Student: What surface of the target does this binder cover?

Tutor: The target is a YopX protein domain-containing protein from Bacteroidota. The binder, an antibody Fv, covers strands and loops where charged side chains lie beside a hydrophobic patch. All structures and binding outcomes here are predicted rather than measured.

Student: Here is the target: MTPRFKVDFNEWLEDDIVLFSQSDVRKDVYGNEHFLTEGLRIEICEIDYDEAGNRDDLWASGYVTVCNIPNFAYVKWCCKIDNKEVKHIGKAAY

And the starting design: VH: QVQLQQSGPRLVRPSQTLSLTCAISGDSIDRIVIYWSWIRQSPSRGLEWLGRTGLFTRRIDDYAVSVKSRITVNPDTSRNQFTLQLNSVTPEDTALYYCARDINSEVLGEMAFDYWGQGTLVTVSS VL: QSALTQPASVSGSPGQSITISCTGTSSDVEYLDYVSWYQQHPDKAPKVLLYEVSKRASGVSSRFSGSKSGNTASLTISGLQAEDQADYHCSSYVSTRILVFGGGTKLTVL

In silico complex, binder last:
């Protein structure tokens, strides 16, 4: 089962990169800790709402990769999003 | 070490624009995953978040629905500061205005307004 | 609907524990995972106590603790001291980019 993590999609960068973690360990949305390594397959999500106030969460799949981007030296790990594709999935499970 | 120093007029006439400045020391206006907010406080409404700006790979602005048509929060990287502009003010905009650092990122693991300016009481009156 | 509701006032005696509630709508309970709490003494700016429900800010006493159940987040202050007399505010998101504060709670230490 691919682990799912909360992120801030405002931190979406050029080339389909989202900032992910400053440390080598993160908890997924179920509370399980994961050690982060290059290439780890993950899902990322963010709670969001449409204009009517209904849940309209953002979701993407991708993999963990080292952030080697200037101006992001505080953040070690990023997520490279598959096919540059972010979806709306209603209320994400956790 | 982070300090937020506010400046701006204390009296503004109805229909004019309220402008306040928040100067940042000990941090940078363009540091990633950091937002810079304006919040106001009045006896009738308590604390009210007005809006924020952040400078990542692009400028990100978020504004409260109640003021969205009248508000602009502008970053100024050359002076390491940000401003509030609130247009067409009425006496109901009379309040104590604060700027605050808005650490609101899953990446940093900190989610709060952790540093606040000293406050500026603005009266909207003829 | 997305407004956060706090009691207007609470009181307690030195040494007791008190709890301040912050209630959102039942349909949006997950956004309360981002609740933060602020203490404000008279004529001072608010100071962050807790964030993400229960995480204490640096330098904040362990007498301050937080929890969440359903659509209600709670701040608990144990071992009340005279210095705890202040206003207390909760804050959270109503969407990923829109923040709100509760109405505030005045704590009186008797």
């Amino acid at each position: 089962m691919t682990p799912r993590f909360k992120v801030d999609f405002n931190e979406w960068l050029e080339d389909d990169i989202v900032l992910f973690s400053q440390s080598d360990v993160r908890k997924d949305v179920y509370g399980n800790e994961h050690f982060l390594t290059e290439g780890l397959r993950i899902e990322i999500c963010e709670i969001d709402y449409d204009e009517a106030g209904n849940r309209d969460d953002l979701w993407a799949s991708g993999y963990v990769t080292v952030c080697n981007i200037p101006n992001f030296a505080y953040v070690k790990w990023c997520c490279k999003i598959d096919n540059k594709e972010v979806k709306h999935i209603g209320k994400a499970a956790y | 070490q982070v300090q937020l120093q506010q400046s701006g007029p204390r009296l503004v006439r109805p229909s004019q624009t309220l402008s306040l400045t928040c100067a940042i020391s000990g941090d940078s206006i363009d540091r990633i995953v950091i937002y810079w907010s304006w919040i106001r406080q009045s006896p009738s409404r308590g604390l009210e978040w007005l809006g924020r700006t952040g400078l990542f790979t692009r400028r990100i602005d978020d504004y409260a629905v109640s003021v969205k048509s009248r508000i602009t929060v502008n970053p100024d990287t050359s002076r390491n500061q940000f401003t509030l502009q609130l247009n067409s003010v009425t006496p109901e905009d009379t309040a104590l205005y604060y700027c605050a650092r808005d650490i609101n990122s899953e990446v940093l693991g900190e989610m709060a307004f952790d540093y606040w300016g000293q406050g500026t009481l603005v009266t909207v009156s003829s | 609907q997305s407004a956060l509701t706090q009691p207007a006032s609470v009181s307690g005696s030195p040494g007791q524990s008190i709890t301040i509630s912050c209630t959102g709508t039942s349909s949006d309970v997950e956004y309360l995972d981002y609740v933060s709490w602020y203490q404000q003494h008279p004529d001072k700016a608010p100071k962050v106590l807790l964030y993400e429900v229960s995480k204490r800010a640096s330098g904040v006493s362990s007498r301050f603790s937080g929890s969440k159940s359903g659509n209600t987040a709670s701040l608990t202050i144990s071992g009340l001291q005279a210095e705890d007399q202040a206003d207390y505010h909760c804050s959270s998101y109503v969407s990923t980019r829109i923040l709100v504060f509760g109405g505030g709670t005045k704590l009186t230490v008797l």

Tutor: Numbering is sequential along each chain. Binder residues carry VH or VL; all others are the target's. Each round is compared with the parent, the best design so far.

Student: VH Tyr35 hydrogen-bonds to Asn10, and VL Ser95 rests against Tyr49. If we change both to Thr, do we lose predicted affinity?

Tutor: Yes, it falls, so the parent stays. No reliable pose emerges, leaving no contacts to explain why.

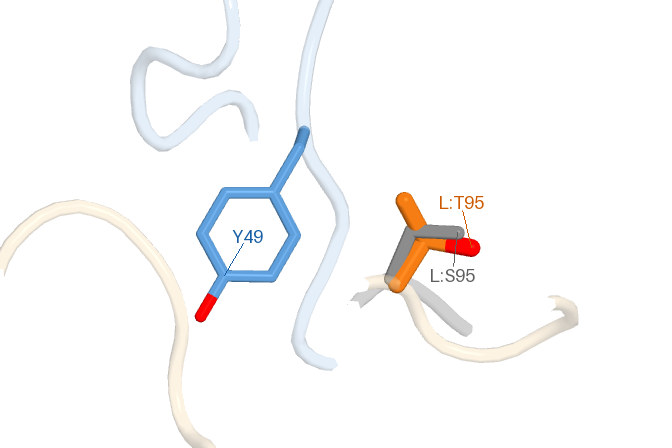
VL Ser95 to Thr near Tyr49, overlaid on the parent's pose, with the old side chain gray, the new orange and the target blue. Here and below, any dashes link polar atoms that lie close in one sampled model; only those that persist from model to model count as bonds in the text.

Student: VH Arg58 grazes Asn10, VL Glu30 pairs with Arg55 and touches Tyr94, and VL Arg97 contacts Asn10. What would you expect from VH Arg58 to Lys, VL Glu30 to Asp and VL Arg97 to His?

Tutor: Much stronger predicted binding, making this the parent. VH Lys58 meets Trp12, VL Asp30 brushes Lys6 and VL His97 brushes Asp48. VH Tyr35 switches its hydrogen bond to Glu11, and VH Thr57 bonds to the Trp12 backbone. Shorter side chains may let the binder settle better, though no substitution is isolated.

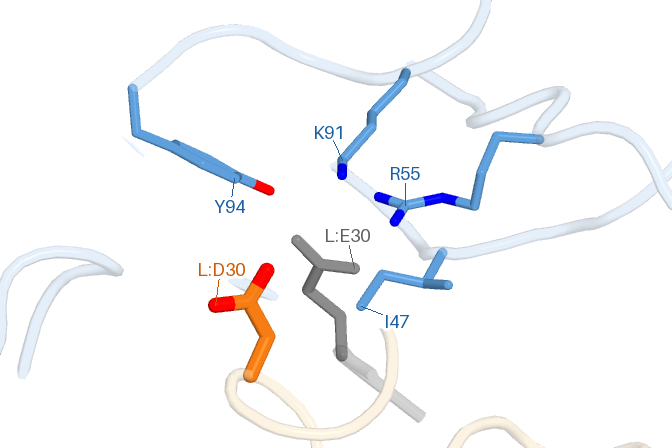
VL Glu30 to Asp, with Arg55 and Tyr94.

Student: VH Glu106 contacts Lys6 and Val7 and pairs with Arg26; VH Leu108 grazes Gln22; VL Thr96 contacts Asp8. Do VH Glu106 to Gln, VH Leu108 to Thr and VL Thr96 to Tyr make the modelled binder stickier?

Tutor: No, it is predicted to be far less sticky. VH Gln106 trades the salt bridge for a bond to the Leu19 backbone, VH Thr108 makes little contact, and VL Tyr96 lies against Lys6 and Val7. That ring may be too bulky here.

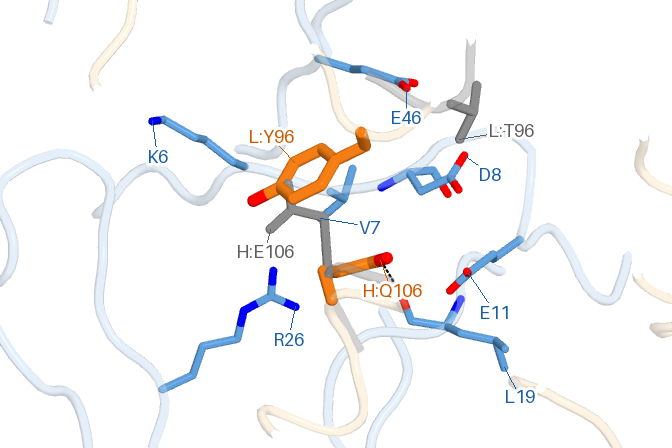
VH Glu106 to Gln and VL Thr96 to Tyr, with Lys6, Val7, Asp8 and Arg26.

Student: VH Arg31 leans on Tyr74, and VL Ser95 skims Glu46 and Ile47. How do VH Arg31 to Tyr and VL Ser95 to Gly affect the computed favourability of binding?

Tutor: It is about unchanged, and the parent stays. VH Tyr31 still meets Tyr74, while VL Gly95 gives up contacts that were probably marginal.

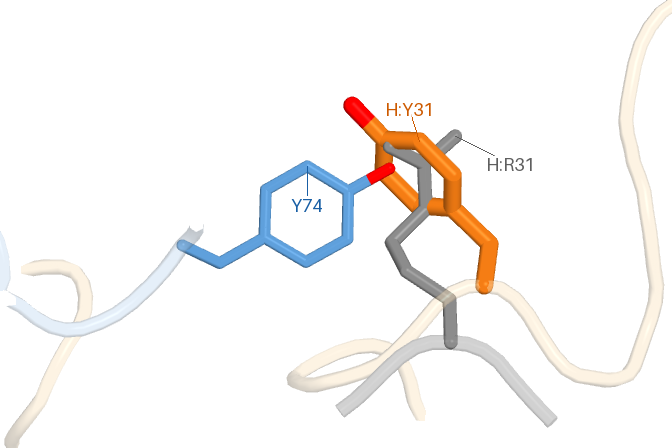
VH Arg31 to Tyr, with Tyr74.

Student: VH Ser105 grazes Glu11, VL Thr96 contacts Asp8, and VL His97 grazes Asp48. Is predicted binding worse after VH Ser105 to Lys, with both VL residues changed to Tyr?

Tutor: Yes, far worse. Larger side chains might crowd the interface, but without a dependable pose that is a guess.

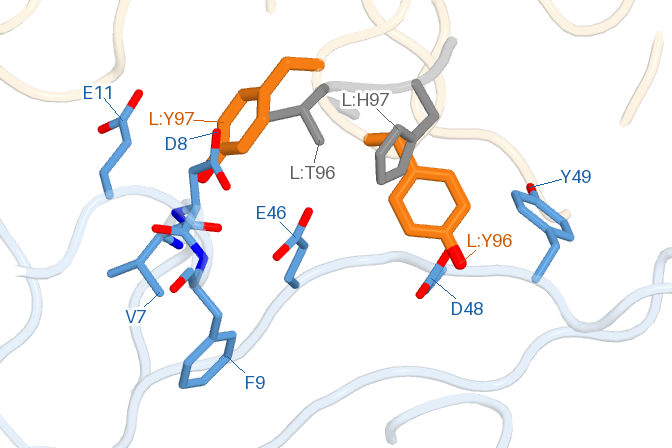
VL Thr96 to Tyr and VL His97 to Tyr, overlaid on the parent's pose, with Asp8 and Asp48.

Student: VH Ile32 just reaches Tyr74, and VH Gly109 has no stable partner. Do we lose predicted affinity with VH Ile32 to Leu and VH Gly109 to Gln?

Tutor: No, we gain it, and both carry forward. VH Leu32 nestles against Phe72 and Tyr74, VH Thr57 also meets Phe72, and VH Gln109 brushes Arg26. Better covering of the aromatic patch may contribute.

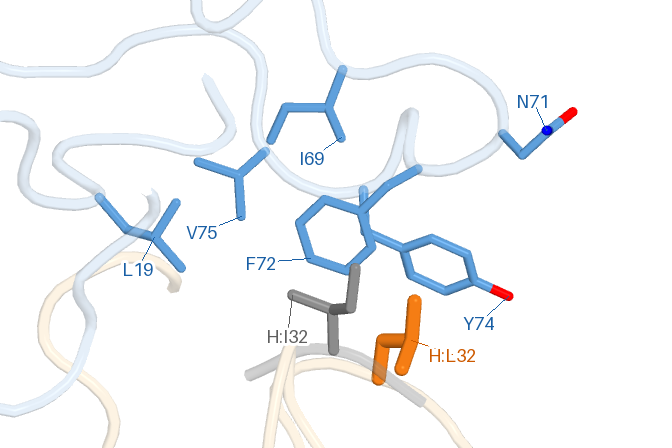
VH Ile32 to Leu, with Phe72 and Tyr74.

Student: VH Leu32 has those aromatic contacts, and VH Ile60 rests on Asn10 and Glu11. What should VH Leu32 to Ile and VH Ile60 to Gln do to predicted binding?

Tutor: Probably strengthen it; this becomes the parent. VH Ile32 now contacts Phe72, Tyr74 and Val75, with a backbone hydrogen bond to Tyr74, and VH Val107 gains Gln22. VH Gln60 has no lasting contact. Since VH position 32 merely reverts, removing a hydrophobic group from polar neighbours may be what helps.

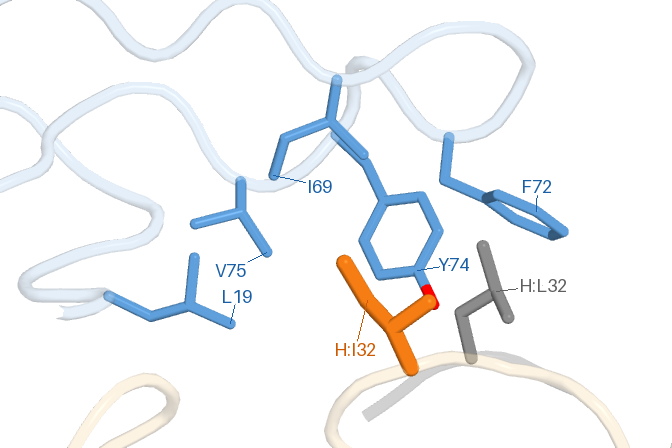
VH Leu32 to Ile, with Phe72, Tyr74 and Val75.

Student: VH Ile32 holds that patch, and VH Val33 touches Val75. Do VH Ile32 to Leu and VH Val33 to Glu make the modelled binder stickier?

Tutor: No, it is predicted to be about equally sticky, so neither is kept. VH Leu32 contacts Asn71, Phe72 and Tyr74, and VH Glu33 meets Tyr74. The patch apparently stays adequately covered.

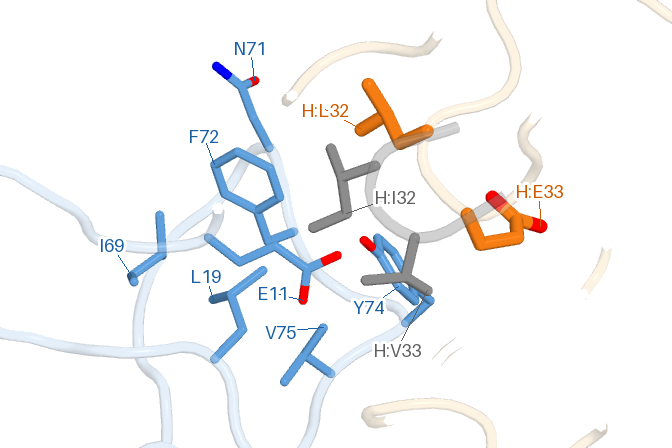
VH Ile32 to Leu and VH Val33 to Glu, with Asn71, Phe72 and Tyr74.

Student: VH Arg52 skims Asp8, and VL Thr96 now rests on Glu46. How does computed binding favourability respond to VH Arg52 to Asn and VL Thr96 to Phe?

Tutor: It drops sharply. VH Asn52 loses touch, VL Phe96 only grazes Asn10 and Glu46, and VL Asp28 loses its bonds to Arg55 and Lys91. A ring again seems ill-suited to this acidic surface.

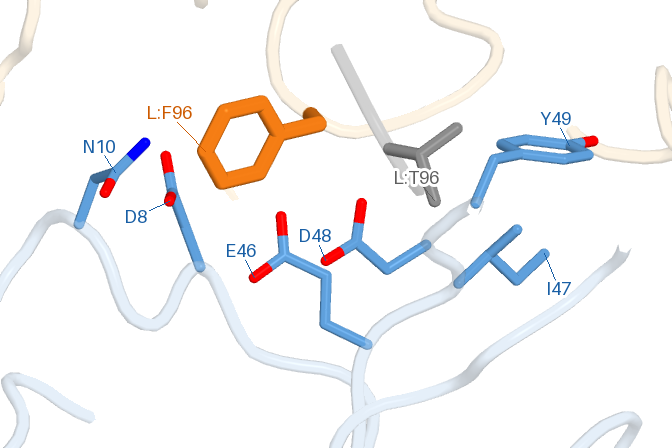
VL Thr96 to Phe, with Asn10 and Glu46.

Student: VH Lys58 contacts Asn10, VH Glu106 pairs with Arg26, and VH Gln109 brushes Arg26 and Lys27. Is predicted binding worse after VH Lys58 to Arg, VH Glu106 to Gln and VH Gln109 to Gly?

Tutor: Yes, worse. VH Gln106 keeps Lys6 and Val7 but loses the salt bridge, and the other two disengage. Backbone bonds from VH Ile32 and VL Asp28 also vanish, so the cost may be distributed.

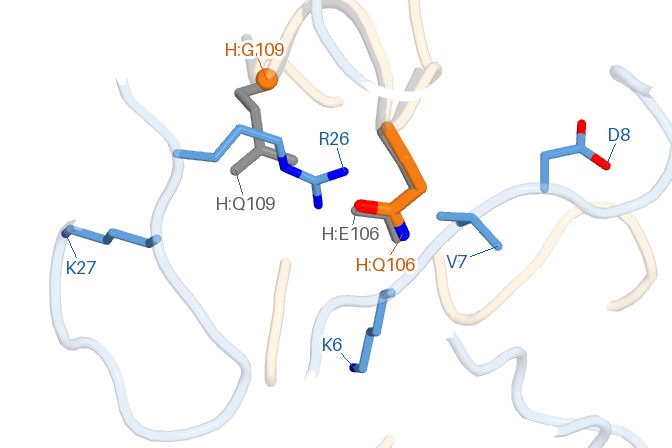
VH Glu106 to Gln and VH Gln109 to Gly, with Lys6, Arg26 and Lys27.

Student: From those same parent contacts, do we lose predicted affinity with VH Glu106 to Phe and VH Gln109 to Gly?

Tutor: No, it roughly holds, and the parent stays. VH Phe106 lies against Lys6 and Val7, and VH Arg59 picks up Trp12. The Arg26 salt bridge therefore looks dispensable, perhaps because packing compensates.

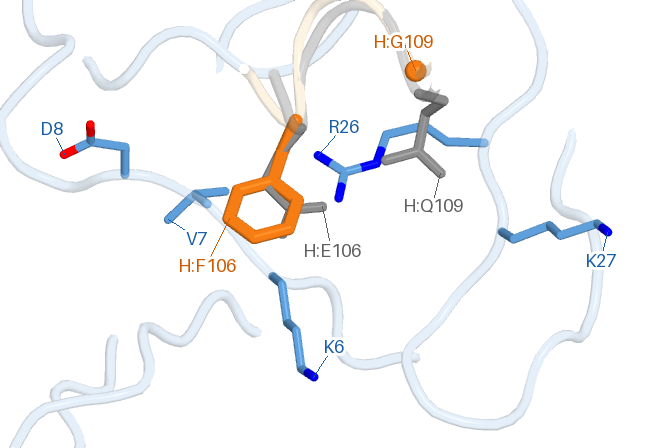
VH Glu106 to Phe and VH Gln109 to Gly, with Lys6, Val7 and Arg26.

Student: VH Val33 touches Val75, VH Gln109 skims Arg26 and Lys27, and VL His97 hydrogen-bonds to Asp8. Is the modelled binder stickier with VH Val33 to Phe, VH Gln109 to Ile and VL His97 to Arg?

Tutor: No, far less sticky in the prediction. VH Phe33 adds Glu11, Leu19 and Tyr74, VL Arg97 pairs with Glu46 and Asp48, and VH Ile109 finds no partner. VH Val107 loses its backbone bond to Gln22, suggesting that the new contacts displace better ones.

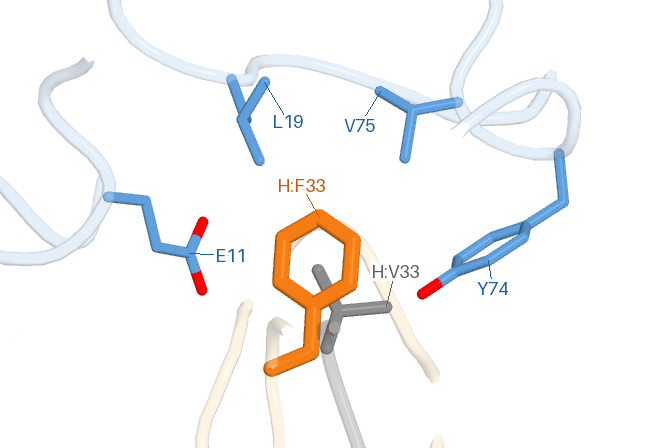
VH Val33 to Phe, with Glu11, Leu19, Tyr74 and Val75.

Student: VH Lys58 contacts Asn10, VH Asp61 grazes it, and VH Ser105 grazes Glu11. What would you expect from VH Lys58 to Gln, VH Asp61 to Tyr and VH Ser105 to His?

Tutor: Weaker predicted binding. VH His105 hydrogen-bonds to Glu11, but the other two leave Asn10 and VH Ile32 leaves Val75, which may outweigh that gain.

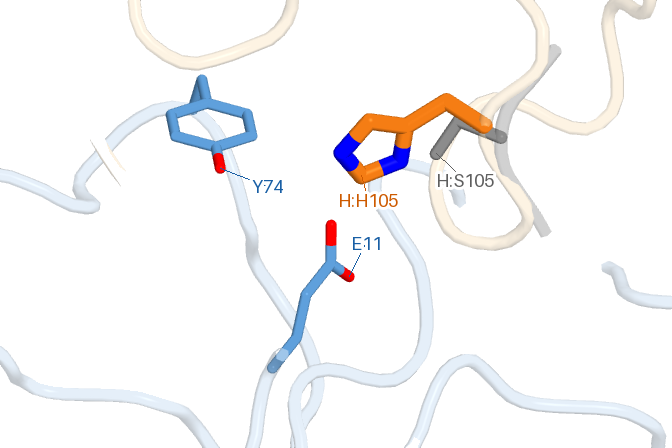
VH Ser105 to His, with Glu11 and Tyr74.

Student: VH Phe56 covers Asn10, Glu11, Leu13 and Leu19; VH Asp61 skims Asn10; VH Leu108 contacts Gln22. How do VH Phe56 to Glu, VH Asp61 to Leu and VH Leu108 to His affect computed favourability?

Tutor: It goes down. VH Glu56 and VH Leu61 make no stable contact, and VH His108 scarcely reaches Gln22. Replacing the ring with an acid probably sacrifices hydrophobic burial and repels Glu11.

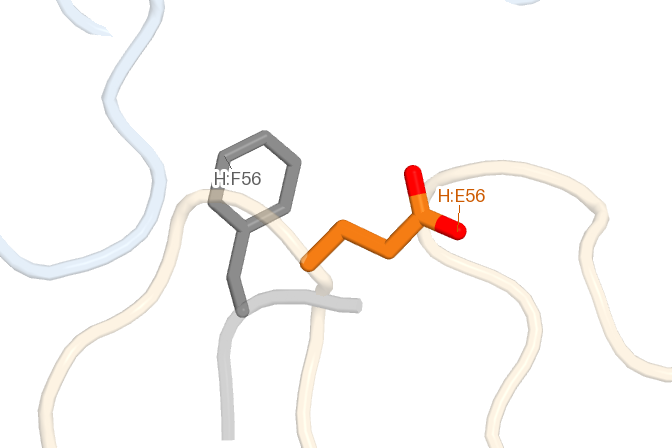
VH Phe56 to Glu, with the parent overlaid on the new pose.

Student: VH Tyr35 hydrogen-bonds to Glu11, which VH Ser105 brushes. Is predicted binding worse after VH Tyr35 to Phe and VH Ser105 to Arg?

Tutor: Yes, far worse. Neither new residue holds the target, and VH Val107 loses Gln22. The missing hydroxyl, the bulky arginine or both could be responsible.

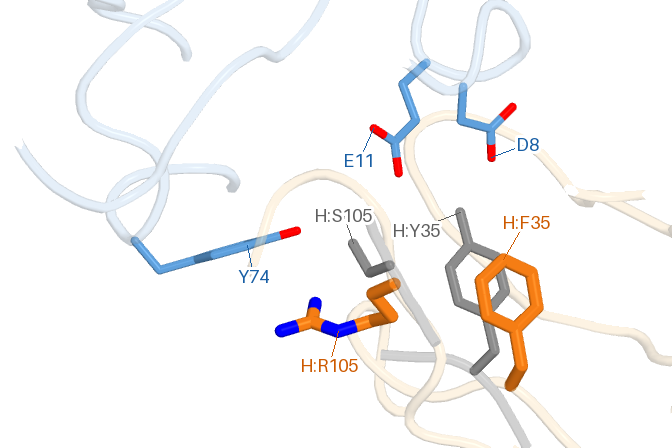
VH Ser105 to Arg and VH Tyr35 to Phe, with Asp8, Glu11 and Tyr74.

Student: VL Ser95 skims Glu46 and Ile47, and VL His97 bonds to Asp8. If we change VL Ser95 to Trp and VL His97 to Glu, do we lose predicted affinity?

Tutor: Yes, it falls. VL Trp95 covers Glu46 and Ile47, but VL Glu97 loses Asp8, plausibly through charge repulsion, and VL Asp28 loses its backbone bond to Arg55 and its salt bridge to Lys91.

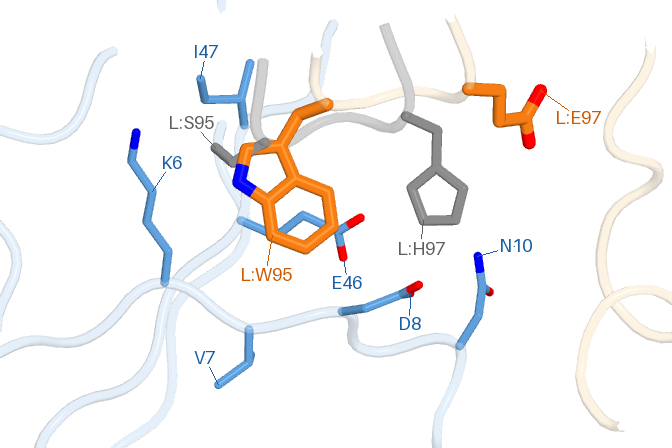
VL Ser95 to Trp and VL His97 to Glu, with Asp8, Glu46 and Ile47.

Student: With VH Tyr35 bonded to Glu11 and VH Asp61 grazing Asn10, what would you expect VH Tyr35 to Phe and VH Asp61 to Thr to do to binding?

Tutor: They are predicted to weaken it greatly. The pose shifts: VH Phe35 meets Asn10, VH Thr61 has no partner, and VH Ile32 loses its bond to Tyr74. The tyrosine's hydroxyl at VH position 35 may help orient the binder.

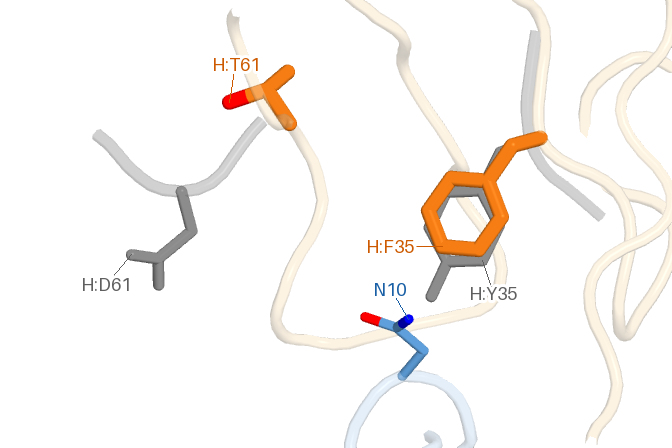
VH Tyr35 to Phe and VH Asp61 to Thr near Asn10, with the parent overlaid on the new pose.

Student: Which design is best overall, and what does it carry?

Tutor: The design from round seven, predicted to bind far better than the start. It carries VH Arg58 to Lys, VH Ile60 to Gln, VH Gly109 to Gln, VL Glu30 to Asp and VL Arg97 to His, giving: VH: QVQLQQSGPRLVRPSQTLSLTCAISGDSIDRIVIYWSWIRQSPSRGLEWLGRTGLFTKRQDDYAVSVKSRITVNPDTSRNQFTLQLNSVTPEDTALYYCARDINSEVLQEMAFDYWGQGTLVTVSS VL: QSALTQPASVSGSPGQSITISCTGTSSDVDYLDYVSWYQQHPDKAPKVLLYEVSKRASGVSSRFSGSKSGNTASLTISGLQAEDQADYHCSSYVSTHILVFGGGTKLTVL

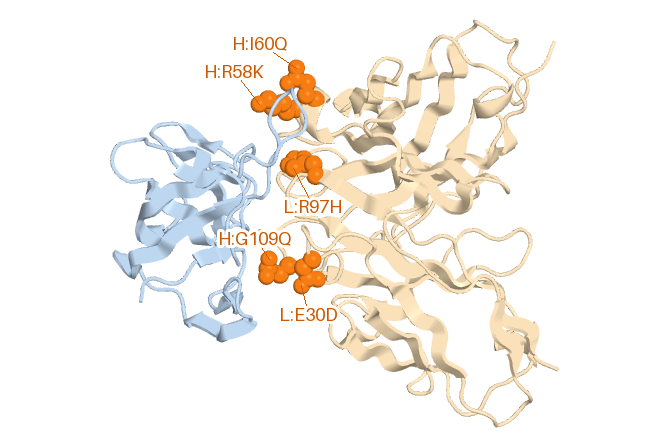
The final complex, target pale blue and binder pale orange, with changed side chains as orange spheres.

Student: What does this target want from a binder?

Tutor: The predictions favour hydrophobic packing: VH Ile32 on Phe72, Tyr74 and Val75, VH Phe56 on Leu13 and Leu19, and VH Val107 along Leu19 to Gln22. Around these they favour polar partners: VH Tyr35 for Glu11, VL His97 for Asp8, VL Asp33 for Lys6 and VL Asp28 for Lys91. Substitutions come in groups, so individual roles are inferred, but the predictions discourage removing the VH Tyr35 hydroxyl, enlarging VH Ser105, putting a ring at VL Thr96, or placing acids at VH Phe56 or VL His97.